The target was uncharacterized WD repeat-containing protein L84 from Acanthamoeba polyphaga mimivirus.

Target sequence: MLTDRKFVVKTTLDLQDDISSVCCSPCNRYIIIASGNNCQHIYYLCATNLEILFKFKAHDDSIVHLVSTLDGKYIVSSGLDGLIKIWNFKTANLANVLPKRDVRRMKFDVMENMWLDIAESIDISFDEIWQS

Starting minibinder sequence: MLTFRYDPETGRFSARYRDPDDGTLKRAVGRITPLADGRVHLRYYAINLRDRRTLQLREDDYPLADLLQ

Predicted complex (target, then binder):
Amino acid sequence: MLTDRKFVVKTTLDLQDDISSVCCSPCNRYIIIASGNNCQHIYYLCATNLEILFKFKAHDDSIVHLVSTLDGKYIVSSGLDGLIKIWNFKTANLANVLPKRDVRRMKFDVMENMWLDIAESIDISFDEIWQS
Amino acid sequence: MLTFRYDPETGRFSARYRDPDDGTLKRAVGRITPLADGRVHLRYYAINLRDRRTLQLREDDYPLADLLQ
């Protein structure tokens, strides 16, 4: 009978700052995290070895939610600076900025096709996880 | 635990769980991929919710029958 080896830690990345959010890219080549000074930065990590490939400052206050779209074209970030930012996945260029107040009035079924329905559920769980 | 979300079209999951290896509460995102020999490959990225500065890549192959236990 198998003696059960549950799962092996292949790699560990230790950062100087907290990680406030994590998501996988749809292509499985990258892991995208929110971290850095006051969790204001988005990091692209190599999915197989966690090497930091690229990072940039995304918000003027902590990122509280971070998702990738299912089509692999965009990353969506939500910050305590009151903004939702949409980034081109391949170039990391800013594609759009929305005030959070405008998102409250938008139907999320468009965003649901882009992974953001999970973001709505994660917001509830994220408040529990990150604030407790 | 526990939250668990799974997308069968892509094999992606996210979870919040108590890690049996060290008893700590973790959050993970990852992927379950079928293998040709009736096993699955699991690859996921876990954060310890008490020490949020460490990200772990965990990965292994697992018999599907044992996973369904």

All structures and binding outcomes described here were computed rather than measured.

The first variant was V29F+Q56F. Binder Val29 lay against target Val22 and Cys24, and binder Gln56 against target Val9. Judged against the starting design, the pair conferred about the same predicted binding, so that design remained the parent. The rings kept those contacts, with Phe29 adding target Cys23, Ile124 and Phe126, and Phe56 adding target Thr12. However, the binder shifted and its Arg12 and Arg31 lost hydrogen bonds, perhaps offsetting the extra burial.

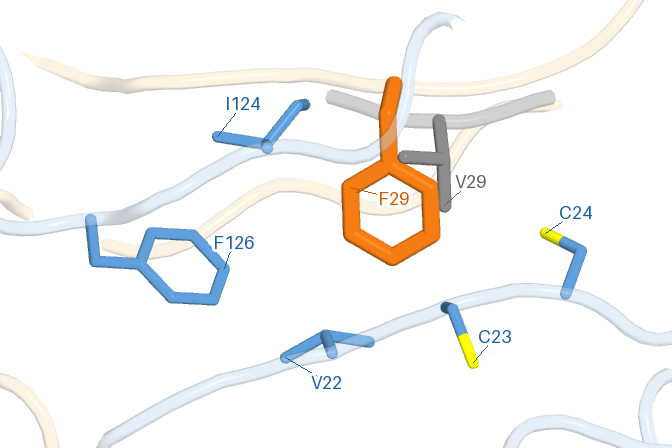
V29F beside target Val22, Cys24, Ile124 and Phe126, with the old side chain gray, the new one orange and target residues blue. In every panel, a dashed line is a polar contact in that particular model; the text follows the consensus of the predictions, so the two can differ.

L42V+Q56H changed binder Leu42, which touched target Phe7, and binder Gln56, next to target Val9. Neither parent nor variant emerged as the better predicted binder. His56 gained a hydrogen bond to target Thr12, while the shorter Val42 no longer reached the target. Gain and loss may have cancelled as the binder moved.

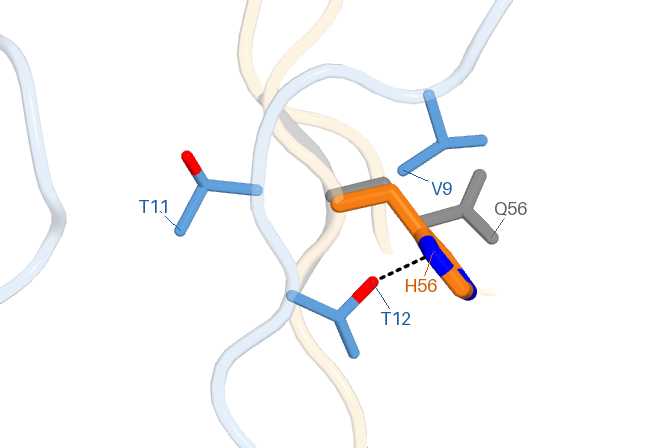
Q56H with target Val9, Thr11 and Thr12.

T54K+D60G replaced binder Thr54, hydrogen-bonded to target Asp14, and binder Asp60, resting on target Phe7. The change left predicted affinity essentially unaltered and was not kept. Lys54 formed a salt bridge with target Asp14, while Gly60 only grazed target Phe7. Binder Arg12 and Arg31 lost hydrogen bonds, possibly cancelling any benefit of the charge pair.

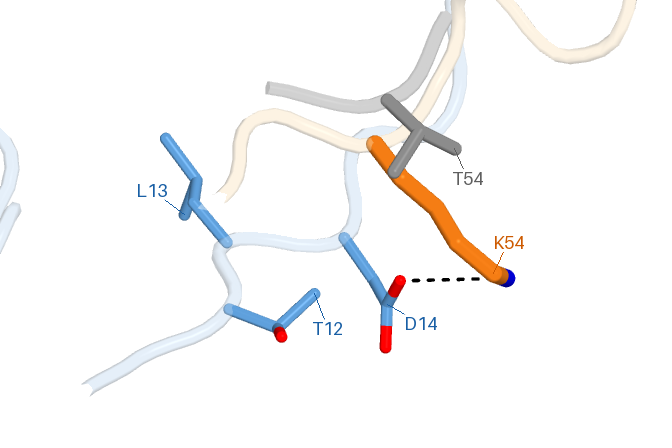
T54K with target Thr12, Leu13 and Asp14.

Q56H+D60G combined mutations at the binder positions that touched target Val9 and Phe7, respectively. The variant slightly outperformed the parent in predicted binding and took its place. His56 now leaned on target Thr12, Gly60 made little contact, and binder Tyr17 and Tyr44 engaged target Asp4. Each mutation had appeared in a neutral pair, so the benefit may have depended on combining them or on omitting their earlier partners.

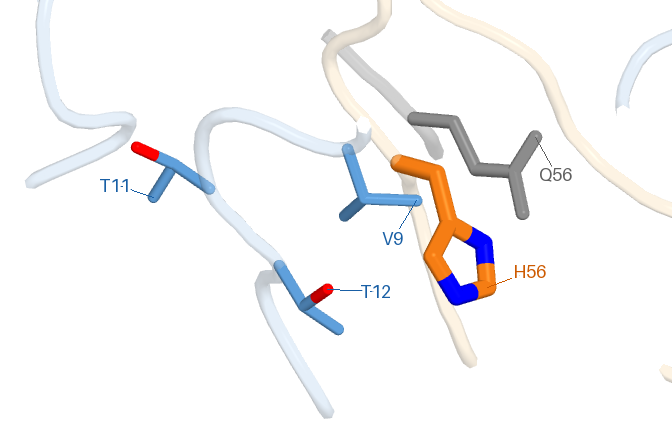
Q56H alongside target Val9, Thr11 and Thr12.

V29L+R43F altered binder Val29, which covered target Val22, Cys23 and Cys24, and binder Arg43, which hydrogen-bonded to the backbone of target Ala47. As a result, predicted affinity fell sharply. In the repositioned complex, Leu29 retained only target Val22, and Phe43 met target Asn28. Poorer fit at the nonpolar patch and a ring unable to replace arginine's hydrogen bond were both plausible causes.

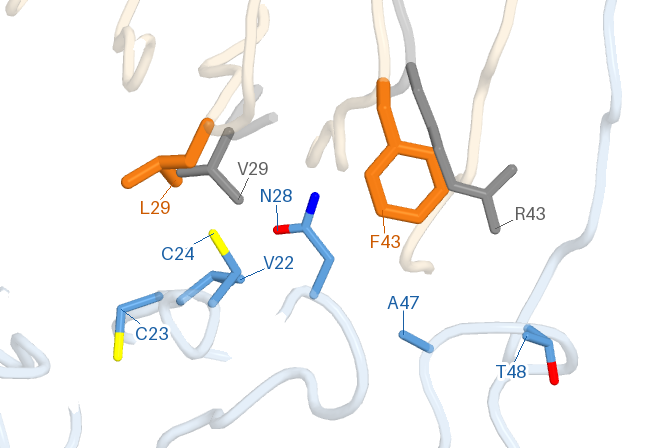
V29L+R43F with target Val22, Cys24, Asn28 and Ala47.

M1P+D51N changed two binder loop residues: Met1, which brushed target Met1 and Leu2, and Asp51, which had no lasting target contact. Compared with the parent, the pair conferred improved predicted binding, and both mutations were carried forward. Neither new residue consistently touched the target, and binder Arg12 lost a hydrogen bond, so the contacts did not explain the gain.

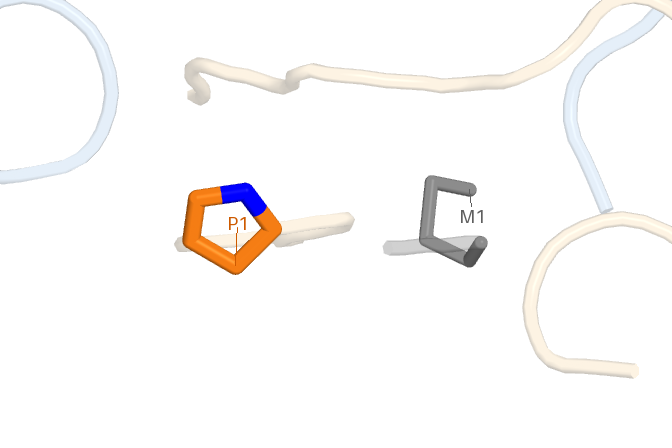
M1P, with the old binder overlaid on the new pose and no target residue near enough to draw.

In L57N+G60A, the original binder Leu57 paired its backbone with target Lys10 and Thr11 and also contacted target Thr48 and Leu50, while binder Gly60 skimmed target Phe7. Of the two designs, the parent was by far the better predicted binder. The variant could not be placed reliably on the target. Putting polar asparagine, a poor strand former, in a leucine's packing site was a likely cause, although Ala60 could have contributed.

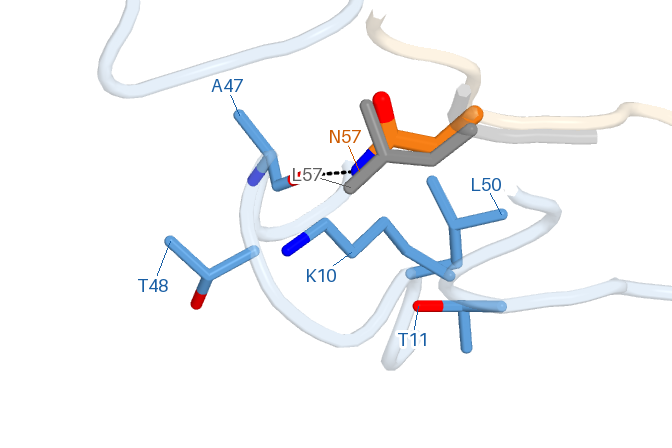
L57N with target Lys10, Thr11, Thr48 and Leu50.

A36P+P63D involved binder loop residues Ala36 and Pro63, neither in regular contact with the target. The change probably decreased predicted affinity. Pro36 stayed clear of the target, and Asp63 only brushed target Arg5. The binder moved, and its Tyr17 lost target Leu2 and Asp4. Adding one proline and removing another may have altered the loops, but direct contacts offered no explanation.

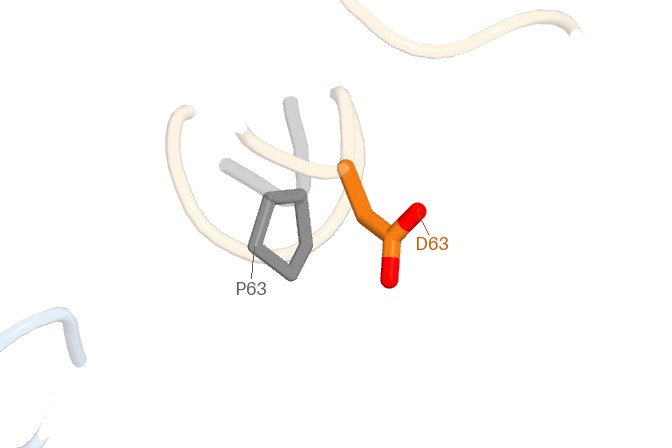
P63D, with no target residue close enough to show.

P20T+Y44I replaced binder Pro20, which touched target Met1 and Thr3, and binder Tyr44, which lay against target Leu2 and Phe7 and hydrogen-bonded to target Asp4. With these mutations made, the parent remained the better predicted binder. Ile44 preserved the nonpolar contacts but lacked a hydroxyl for the hydrogen bond, and Thr20 lost touch with the target. Binder Tyr17 also lost contacts, suggesting a looser hold on the target's N-terminus.

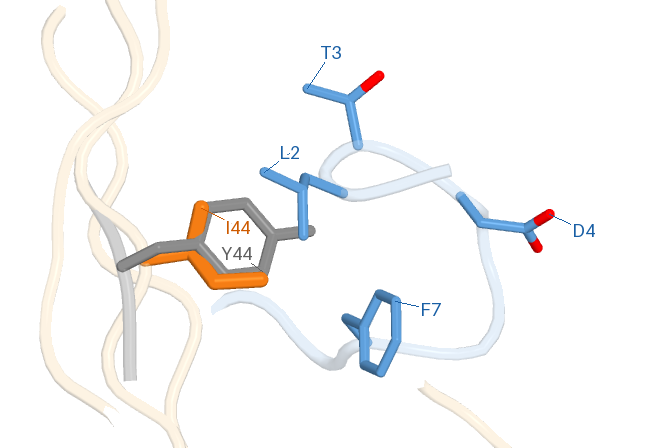
Y44I with target Leu2, Thr3, Asp4 and Phe7.

R5Y+R58Y exchanged binder Arg5, beside target Glu120, and binder Arg58, which touched target Val9 and held target Asp4 through a salt bridge and a hydrogen bond. Modelled affinity decreased as a result. Tyr5 reached target Leu116, Ile118 and Glu120, while Tyr58 spread over target Asp4, Phe7, Val8 and Val9 without either polar link. Broader packing apparently could not replace charge pairing, though neither mutation was tested alone.

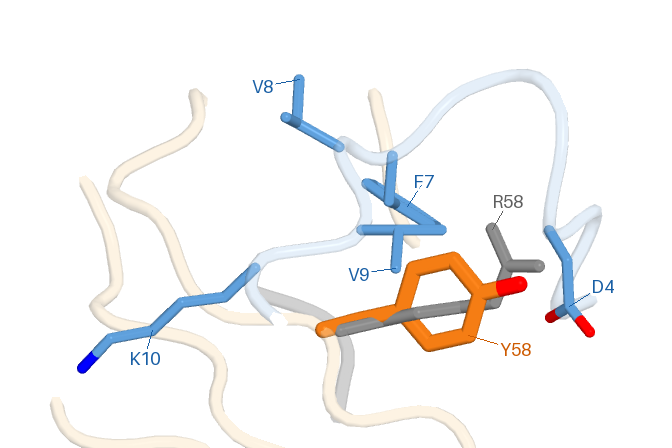
R58Y with target Asp4, Phe7, Val8 and Val9.

K26N+R53Q changed two salt-bridging residues: binder Lys26, paired with target Asp4, and binder Arg53, paired with target Asp18. Relative to the parent, it conferred greatly diminished predicted binding. Asn26 made no stable contact. Gln53 kept the hydrogen bonds to the backbone of target Leu15 and Gln16, but both salt bridges were gone. Neutral amides seemed poor substitutes for positive charge at one or both acidic sites.

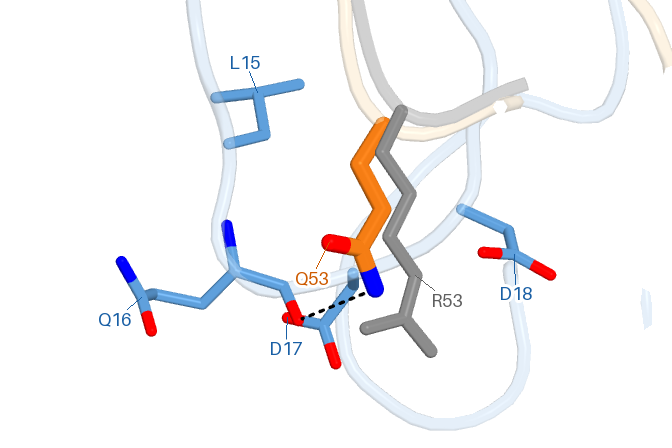
R53Q with target Leu15, Gln16, Asp17 and Asp18.

R31S+R43V shortened binder Arg31, which rested on target Asn28, and binder Arg43, which bonded to the backbone of target Ala47. Between parent and variant, the better predicted binder was the parent. Neither Ser31 nor Val43 maintained a target contact, and binder Lys26 lost its salt bridge. Both variants that removed Arg43 fared worse, consistent with a need for its reach and hydrogen bond, though each carried a second mutation.

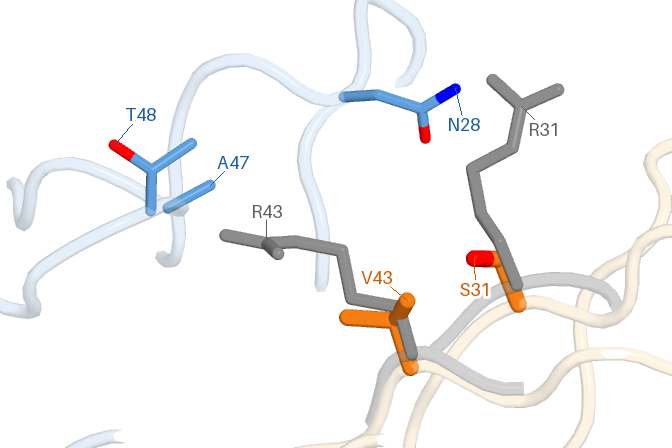
R31S+R43V with target Asn28, Ala47 and Thr48.

R52M+L57W altered binder Arg52, which touched target Asp18 and bonded to the backbone of target Ile19, and binder Leu57, seated among target Lys10, Thr11, Thr48 and Leu50. The change greatly decreased predicted affinity. No dependable bound arrangement emerged. Tryptophan may have been too bulky for a site where asparagine had perhaps been too polar, but the loss of Arg52 could also have mattered.

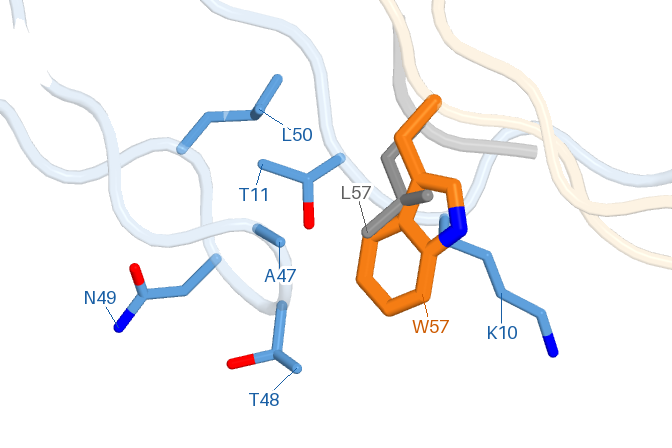
L57W with target Lys10, Thr11, Thr48 and Leu50.

Y62T+P63D replaced binder Tyr62, which contacted target Lys6 and Phe7, and binder Pro63, which had no persistent target partner. The parent was slightly outperformed in predicted binding, and both mutations were kept. Thr62 retained target Phe7, while Asp63 stayed off the interface. Binder His56 gained a hydrogen bond to target Thr12, and binder Arg58 one to the backbone of target Phe7. Strand-favoring threonine may have settled this segment, although its effect was not isolated.

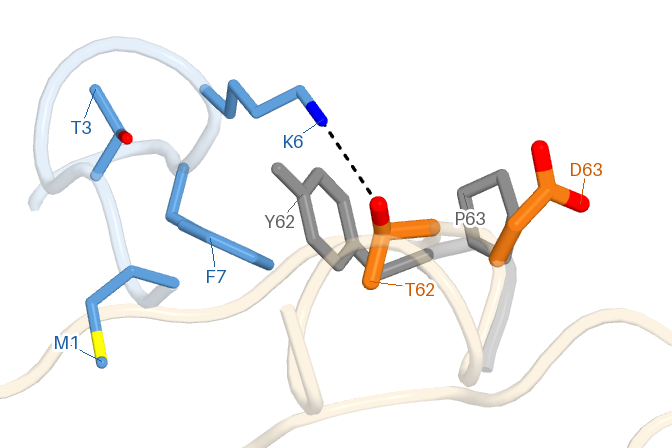
Y62T+P63D with target Met1, Thr3, Lys6 and Phe7.

The best design of the series carried M1P+D51N+Q56H+D60G+Y62T+P63D. It was predicted to bind far better than the start, with a confidently modelled interface.

Final sequence: PLTFRYDPETGRFSARYRDPDDGTLKRAVGRITPLADGRVHLRYYAINLRNRRTLHLREGDTDLADLLQ

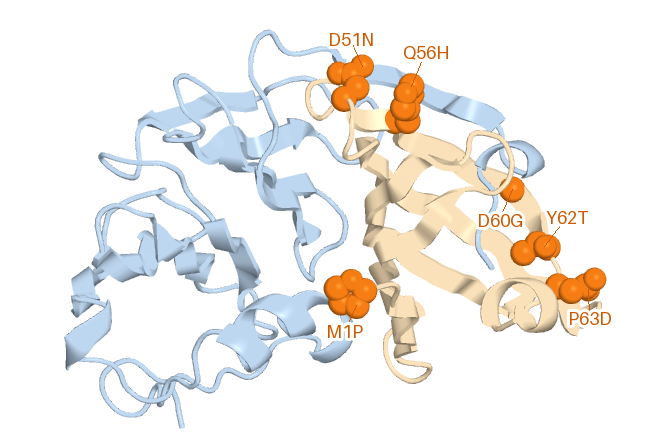
The final complex, with the target pale blue, the binder pale orange and side chains that differ from the start as orange spheres.

Overall, the predictions favored a binder strand whose Leu55, Leu57 and Glu59 paired with the target backbone between Val8 and Leu13. Beside it, binder Val29, Tyr45 and Ile47 covered a nonpolar surface including target Ile19, Val22, Cys24 and Leu50, although binder positions 45 and 47 were never varied. Target Asp4 and Asp18 appeared to want positive partners, supplied by binder Lys26, Arg58 and Arg53. Binder Tyr44 offered both a ring for target Phe7 and a hydroxyl for target Asp4, while binder Arg43 reached the backbone of target Ala47. On the binder, His56 with Gly60 and Thr62 with Asp63 were modestly favored, and Pro1 with Asn51 more plainly.

Because mutations came in pairs, individual preferences remained inferences. The predictions argued against neutralizing those basic residues, replacing binder Leu57 with a polar or much larger side chain, and removing the hydrogen-bonding groups at binder positions 43 and 44. Extra aromatic contact brought no predicted gain.